# Design review: a nanobody against a SnoaL-like protein

The target was a SnoaL-like domain-containing protein from the Terrabacteria group, possibly one domain of a longer chain.

Target sequence: MTEPIEALVRSHLFEVFGQRDARLRFAAVERVYAEDVQFADPDGVVVGREALNTKAQGLLDDAPSFVFDQDGPIHVNHDLSVLAWTFGPEGQPPVVKGMDICLVRDNVIAKVYTVITKAP

Starting nanobody: QVQLVESGGGMVQPGGSLRLSCAASGFILSLASMSWVRRAPGKGPEWVSTIEQGDGGTDYADSVKGRFTISRDNAKNTLYLQMNSLKPEDTALYYCAKPSWVNPTVLNYWGQGTQVTVSS

Predicted structure:
Amino acid sequence: MTEPIEALVRSHLFEVFGQRDARLRFAAVERVYAEDVQFADPDGVVVGREALNTKAQGLLDDAPSFVFDQDGPIHVNHDLSVLAWTFGPEGQPPVVKGMDICLVRDNVIAKVYTVITKAP
Amino acid sequence: QVQLVESGGGMVQPGGSLRLSCAASGFILSLASMSWVRRAPGKGPEWVSTIEQGDGGTDYADSVKGRFTISRDNAKNTLYLQMNSLKPEDTALYYCAKPSWVNPTVLNYWGQGTQVTVSS
């Protein structure tokens, strides 16, 4: 049964990193992630819900018209999931492609690795 | 966590050379696009050069092509700018900078800069 993990990973992408409304995003952050969540991308590692929320806000501010899309199915192996995504102006070829590797613990995401597979 | 510290500036006569260094920490330098930007007295920032992530290419402003060379040493996590045939108009505060991974046209992380002064 992979639905709970897939739901968390979709929320991570669309309700957190794709959510520009700060109140809606932070409510999702509290639901989706462990209190001590680790988020690692090429620019560094942040720890905790508040730091992750700030990171998401910063990334969205740097690309004010870009949207995330899911790029294929979510792959699940026990507590690990892989979600490929695209990011760019709606209706145009994506500017960035990447994948998030998420580790789930106690029904929340405890660790995320963001890997960039295509950079502009 | 990203820190960029420039060094190697100084006073030099026209036609001279300097090598600027940018010590990077908090991220893996080879995974980032890195730029040099300069700010002359009373002027706004002027892009100088960029080196792409990985073994990617380099690019230069027309005003410095053939005279400046951007490079990096991944083992030391250090970016360089070799400046040859310096001219008085190269006098400026030189910064190293990087974008976040979401939008390479927006430079989010900056050092404090190192002063280069070219005069007789």
């Amino acid at each position: 049964m992979t639905e709970p993990i897939e739901a968390l990973v979709r929320s991570h992408l669309f309700e957190v990193f794709g959510q520009r409304d700060a109140r809606l995003r932070f409510a999702a952050v509290e639901r989706v992630y462990a209190e001590d969540v680790q988020f690692a991308d090429p620019d560094g590692v942040v720890v905790g819900r508040e730091a992750l929320n700030t990171k998401a806000q910063g990334l969205l501010d740097d690309a004010p018209s870009f949207v995330f899309d899911q790029d294929g199915p979510i792959h699940v192996n026990h507590d690990l999931s892989v979600l490929a995504w695209t990011f760019g102006p709606e209706g145009q070829p994506p500017v960035v492609k990447g994948m998030d590797i998420c580790l789930v613990r106690d029904n929340v995401i405890a660790k995320v690795y963001t890997v960039i597979t295509k950079a502009p | 966590q990203v820190q960029l510290v420039e060094s190697g500036g100084g006073m030099v006569q026209p036609g001279g050379s300097l090598r600027l260094s940018c010590a990077a920490s908090g991220f893996i330098l080879s995974l980032a696009s890195m730029s040099w930007v300069r700010r002359a007295p009373g002027k706004g920032p002027e892009w100088v050069s960029t080196i792409e992530q990985g073994d990617g290419g380099t690019d230069y402003a027309d005003s410095v092509k053939g005279r400046f060379t951007i490079s990096r040493d991944n083992a030391k996590n250090t970016l360089y700018l070799q400046m040859n045939s310096l001219k008085p108009e190269d006098t400026a505060l030189y910064y190293c900078a990087k974008p976040s991974w979401v939008n390479p046209t927006v430079l989010n992380y900056w050092g404090q800069g190192t002063q280069v002064t070219v005069s007789s």

The site on the target combined an acidic loop (D41, P42, D43, G44), helical residues L59 and D62, hydrophobic strand residues including F87, V96 and I116, and a tail ending in A119 and P120. Numbering is sequential along each chain, with no antibody scheme, and residues below belong to the nanobody unless assigned to the target. All structures and binding outcomes here were computed, not measured.

Each step mutated the working design, meaning the best variant so far, initially the starting nanobody.

## CDR3 and the centre of the site

Step 1 combined W101R and V106K in CDR3. W101 had hydrogen-bonded to target D41 and, through its backbone, to target D43, while resting against target P42, L59, W85, V96 and I116. V106 had only grazed target D62. Predicted binding was far weaker, and no reliable pose emerged. Arginine probably could not replace a ring on this partly hydrophobic surface, despite the nearby acids.

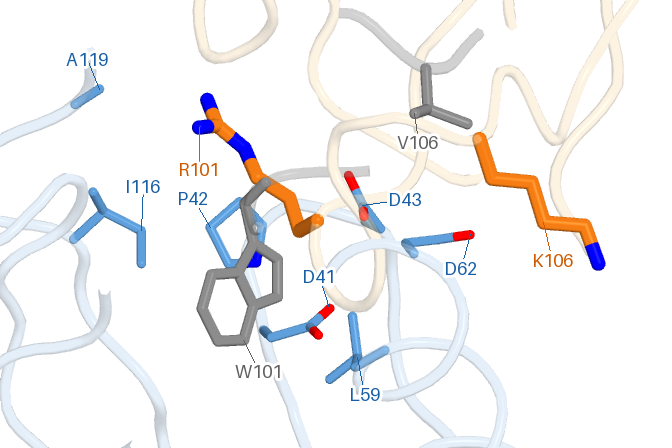
W101R and V106K are overlaid on the earlier pose, with old side chains gray, new ones orange and target residues, including D41, L59 and D62, blue. In every panel, a dashed line is a polar contact in that particular model; the discussion ignores those that don't recur across predictions.

Step 2 introduced F27R, S100R, V102K and P104F. F27 in CDR1 had brushed target P42 and D43, and S100 had hydrogen-bonded to target D62. V102 had lain against target L59, D62 and F87, and P104 against target P120. The variant was predicted to bind far more weakly and could not be placed with confidence. Burying a charge at 102 was one plausible cause.

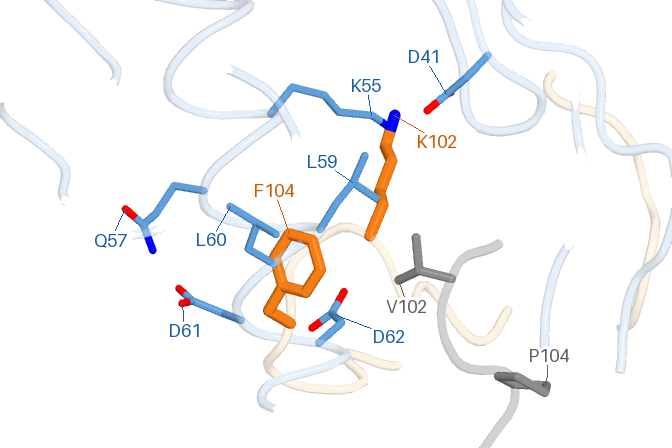
P104F and V102K are overlaid on the earlier pose near target L59, L60 and D62.

Step 3 tried S100T and P104S, at the same contacts with target D62 and P120. Predicted binding was essentially unchanged, so the starting design stayed. T100 kept the hydrogen bond, S104 hardly reached the target's tail, and framework Q1 lost its bond to the backbone of target V45. Either small hydroxyl side chain appeared to serve at 100, and the proline contact seemed dispensable.

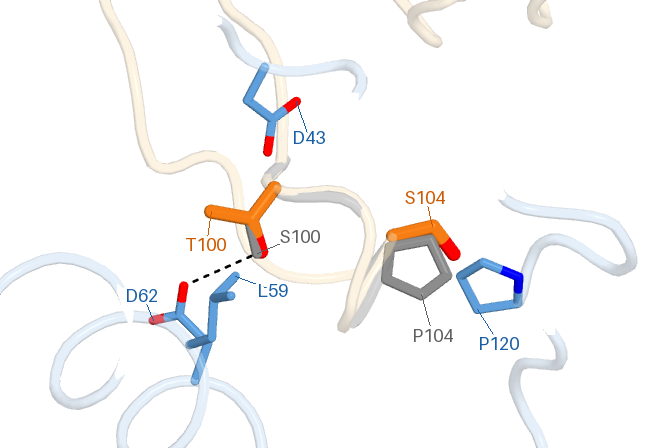
S100T and P104S are shown with target D43, L59, D62 and P120.

Step 4 paired L29F, at a CDR1 position without lasting target contact, with W101Y, at the ring between the target's acidic loop and hydrophobic residues. Predicted binding became stronger, and both mutations entered the working design. Y101 hydrogen-bonded to target D41 and packed against target D41, P42, D43, L59 and I116, while Y109 gained a hydrogen bond to target D43. F29 made no steady contact. The smaller ring may have fitted the loop better, although an indirect effect of F29 could not be excluded.

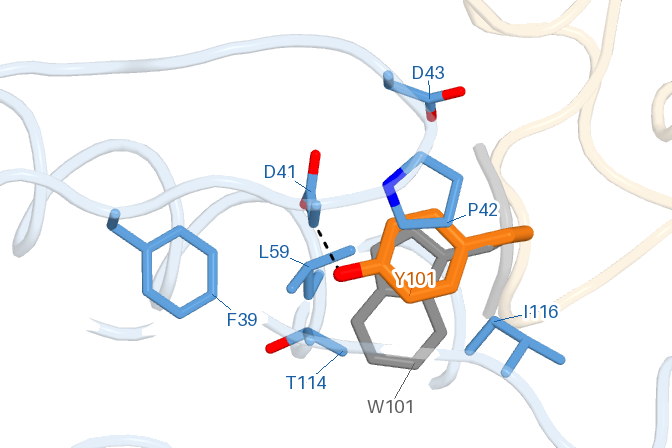
W101Y is shown among target D41, P42, D43, L59 and I116.

## CDR3 around target D43 and D62

Step 5 made P104E, V106Q, N108Q and Y109F. P104 had contacted target P120, V106 had skimmed target D62, and N108 and Y109 had hydrogen-bonded to target D62 and D43 respectively. Far weaker predicted binding followed, without a dependable pose. Removing the tyrosine hydroxyl, lengthening the amide at 108 or bringing glutamate to an acidic site could each have contributed.

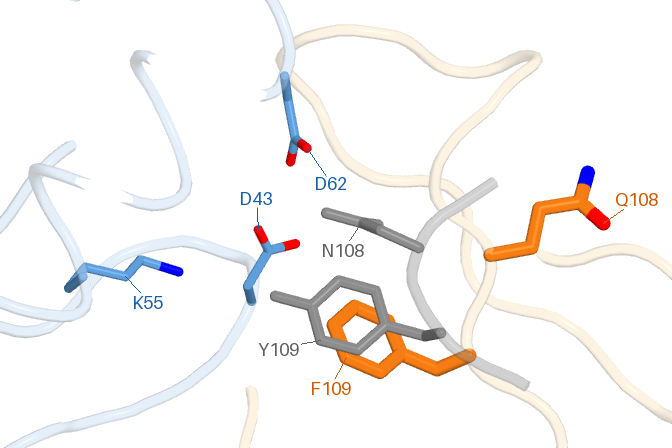
Y109F and N108Q are shown with target D43, K55 and D62.

In step 6, S100P and N108F replaced two hydrogen-bond partners of target D62. Binding was predicted to be much weaker, and the pose was unresolved. Neither new side chain could donate a hydrogen bond, which likely left that carboxylate poorly satisfied. Proline may also have distorted CDR3.

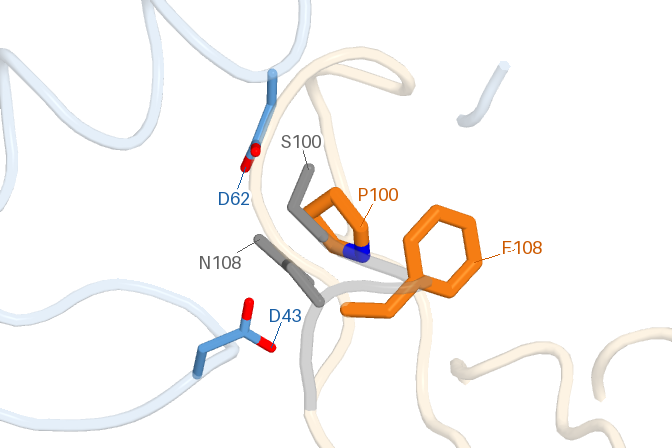
N108F and S100P are overlaid on the earlier pose beside target D43 and D62.

Step 7 brought together Q53V, S100M, N103L and P104N. Q53 in CDR2 had lightly touched target A119, S100 had bonded to target D62, N103 to that residue's backbone, and P104 had met target P120. Predicted binding was far weaker, with no trustworthy placement. Exchanging two polar partners of the aspartate for hydrophobic side chains was a likely cost.

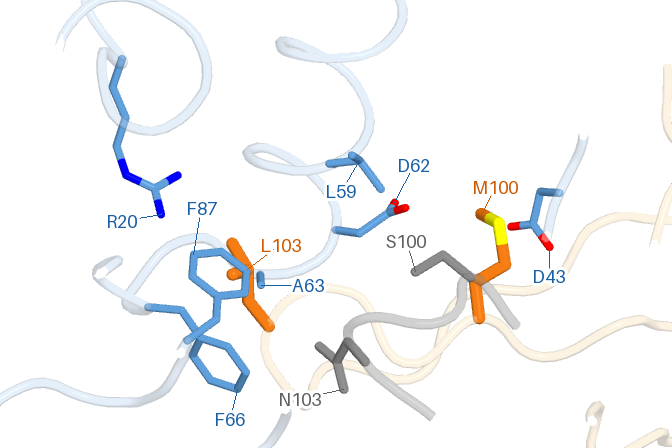
N103L and S100M are overlaid on the earlier pose near target L59, D62, A63 and F66.

Step 8 tested Y101L, N103A, P104Y and N108H. Y101 had engaged the target's acidic loop, N103 and N108 had bonded to target D62, and P104 had rested on target P120. This gave much weaker predicted binding and no convincing complex. Leucine offered neither ring nor hydroxyl, and alanine no polar group, so both regions probably suffered.

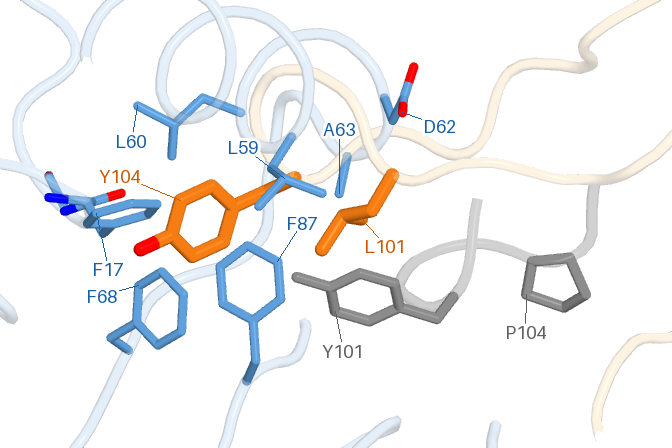
Y101L and P104Y are overlaid on the earlier pose near target L59, D62 and F87.

Step 9 applied N103E and Y109F, where the old residues had hydrogen-bonded to the backbone of target D62 and to target D43 respectively. Predicted binding weakened sharply, leaving the pose uncertain. Glutamate may have been repelled by target D62, but Y109F also removed a donor, and the effects were not separated.

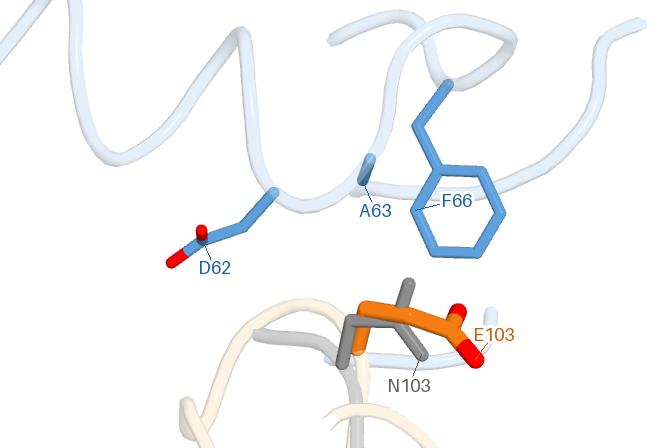
N103E is shown with target D62, A63 and F66.

## The CDRs, the target loop and the tail

Step 10 introduced S33W in CDR1 and P99G, T105S and V106K in CDR3. The first three positions had made no persistent target contact, and V106 had only grazed target D62. The result was stronger predicted binding, and all four mutations were carried forward.

W33 lay against target P120 and hydrogen-bonded to its backbone, while K106 packed against target D62. I28 and L31 gained contact with target P42, and Q53 with target A119, though Y109 lost its hold on target D43. A broader interface and a positive charge near the aspartate plausibly helped, but no mutation could be credited alone. The presence of V106K here also pointed to W101R as the likelier problem in step 1.

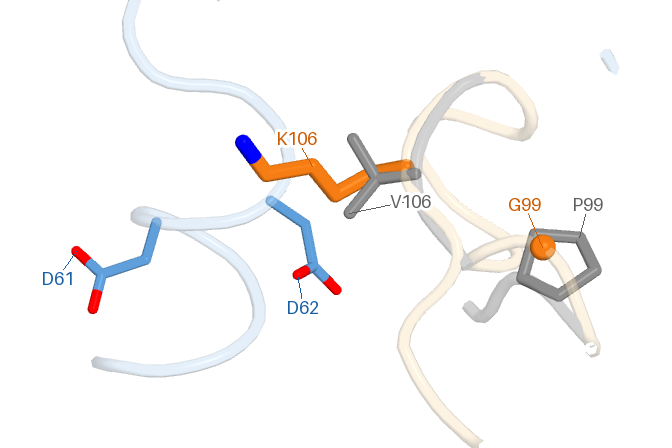
V106K and P99G are shown with target D61 and D62.

Step 11 combined I28W and Q53I. I28 had packed against target P42 and shared a backbone hydrogen bond with it, and Q53 had leaned on target A119. Predicted binding was weaker. W28 preserved both contacts and F27 gained one with target D43, but I53 scarcely reached target A119. L31 also lost target P42, and W33 lost target P120. A looser hold on the tail may have explained the decline.

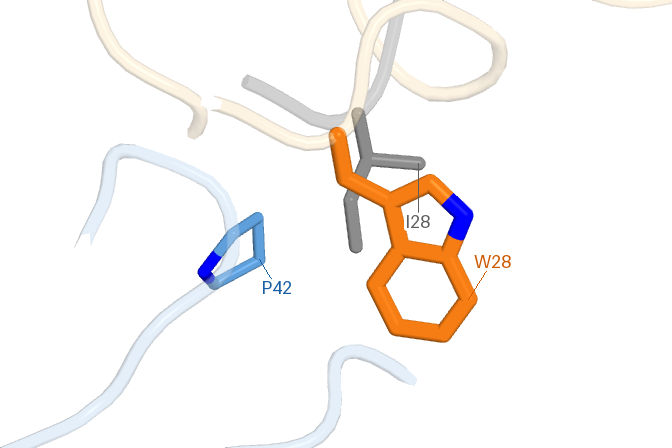
I28W is shown beside target P42.

Step 12 made I28W, Y101G, P104L and K106S. I28 and Y101 had contacted the target's acidic loop, P104 had met target P120, and K106 target D62. Modelled binding was far weaker, and no pose could be trusted. Deleting the central ring was the most obvious suspect, since glycine would leave its space empty.

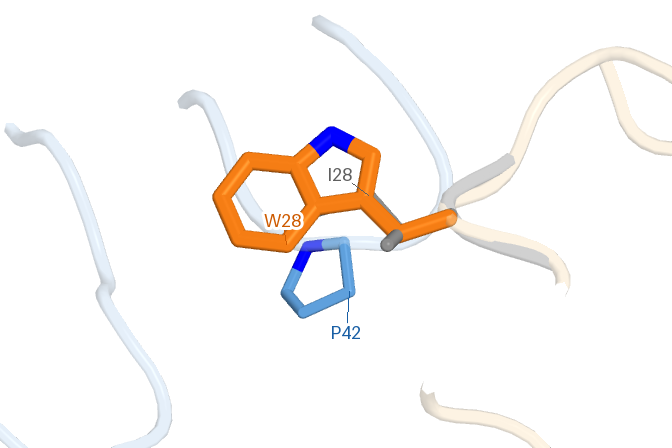
I28W is overlaid on the earlier pose beside target P42.

Step 13 changed CDR1 through L31F and W33F. L31 had touched target P42 and I116, and W33 had packed and hydrogen-bonded at target P120. The pair weakened predicted binding. F31 retained both partners, whereas F33 barely reached the tail, and Q53 lost target A119. Contacts with target D43 and D62 were both gained and lost. Phenylalanine lacked the reach and ring NH of tryptophan, a plausible explanation that did not rule out crowding by F31.

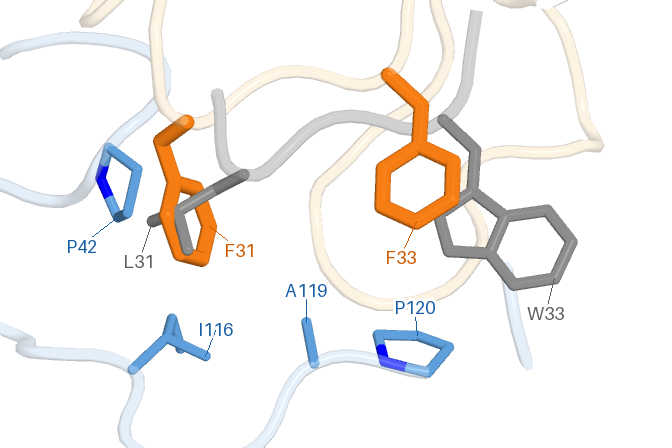
L31F and W33F are shown with target P42, I116, A119 and P120.

## Around the target's aspartates

Step 14 tried L31F, S100N, Y101F and K106H. L31 had contacted target P42 and I116, S100 and K106 had met target D62, and Y101 had bonded to target D41. Predicted binding came out weaker. F31 kept its contacts, and N100 and H106 both hydrogen-bonded to target D62. F101 kept most of the packing and made a backbone bond to target D43, but lost the bond to target D41, while W33 released target P120. Those losses probably outweighed the gains.

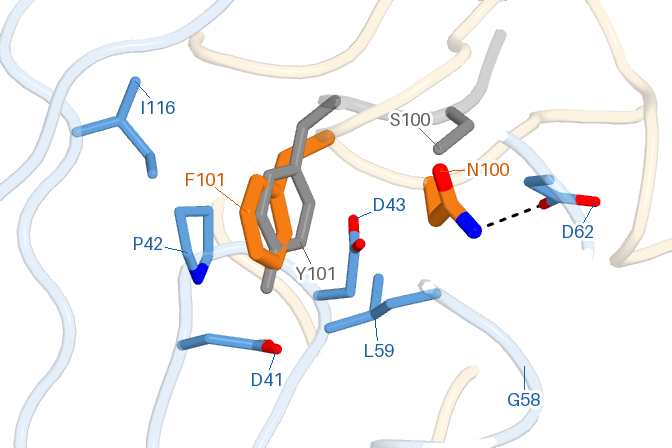
Y101F and S100N are shown with target D41, D43, L59 and D62.

Step 15 paired F27P with Y101K. F27 had only brushed the target's acidic loop, whereas Y101 had bridged it to target L59 and I116. Much weaker binding was predicted, with no settled pose. As with arginine earlier, a positive charge seemed a poor substitute for the ring, though proline could also have disturbed CDR1.

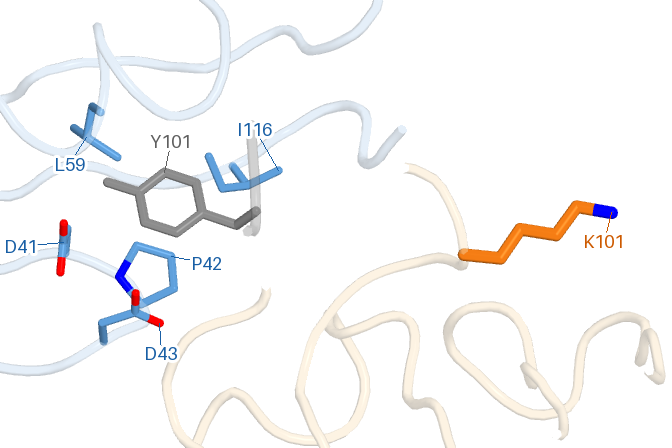
Y101K is overlaid on the earlier pose among target D41, D43, L59 and I116.

Step 16 introduced G26T, Q53L, Y101F and K106P. G26 had skimmed target P42 to G44, Q53 had met target A119, Y101 had bonded to target D41, and K106 had lain against target D62. Predicted binding was far weaker, and the complex could not be modelled reliably. Because F101 had allowed a pose in step 14, the other mutations likely added damage, perhaps by restricting the backbone at 26 or 106.

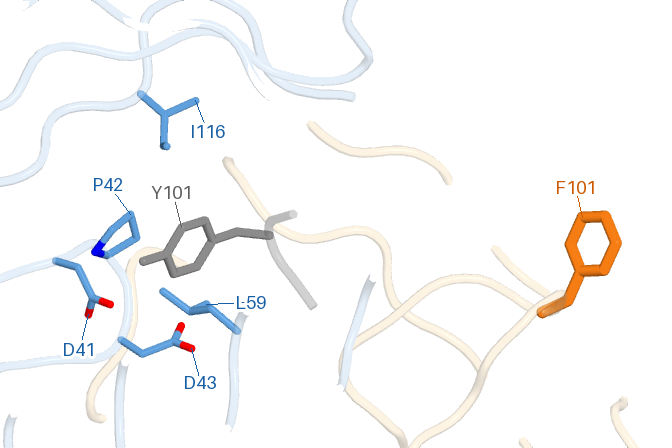
Y101F is overlaid on the earlier pose among target D41, P42, L59 and I116.

Step 17 combined Q53F, K98V, S100H and K106E. Q53 had contacted target A119, K98 had formed a salt bridge with target D43, and S100 and K106 had engaged target D62. The variant had far weaker predicted binding and no credible pose. Removing two lysines and adding glutamate probably spoiled the charge match with the site.

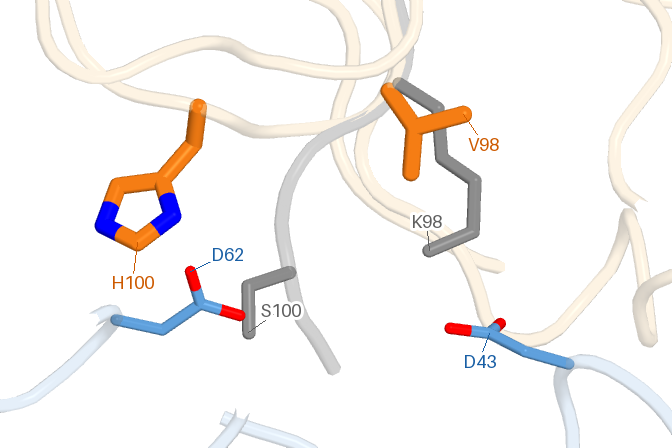
S100H and K98V are overlaid on the earlier pose beside target D43 and D62.

## The whole interface

The best design came from step 10 and carried L29F, S33W, P99G, W101Y, T105S and V106K. Its predicted binding was far stronger than the starting nanobody's, with moderate confidence in the modelled interface.

Final sequence: QVQLVESGGGMVQPGGSLRLSCAASGFIFSLAWMSWVRRAPGKGPEWVSTIEQGDGGTDYADSVKGRFTISRDNAKNTLYLQMNSLKPEDTALYYCAKGSYVNPSKLNYWGQGTQVTVSS

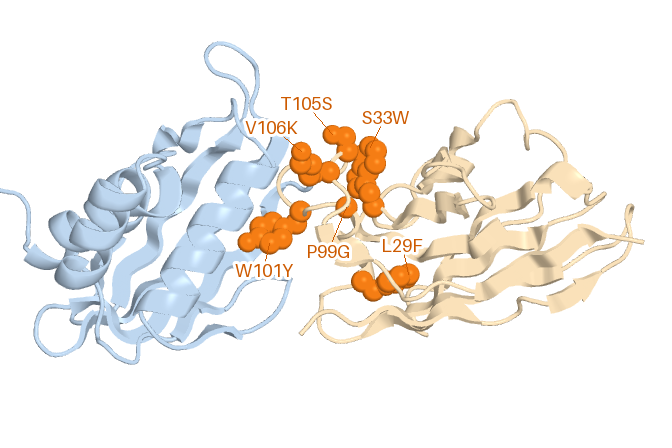
The final complex is shown with the target pale blue, the nanobody pale orange and side chains differing from the start as orange spheres.

Every step changed several residues, so the preferences at each position remained inferences. The predictions favored an aromatic hydrogen-bond donor at 101, with tyrosine reaching target D41 while covering target L59 and I116, and hydrophobic V102 against target L59 and F87. They favored a small hydroxyl side chain at 100 and asparagines at 103 and 108 around target D62, plus lysines at 98 and 106 facing target D43 and D62. At the edges, they favored aliphatic I28 and L31 on target P42, with W33 and Q53 holding the tail.

The predictions argued against non-aromatic residues at 101, bulky residues or proline at 100, a charge at 102, added glutamates in CDR3, and the loss of hydrogen-bond donors around target D62.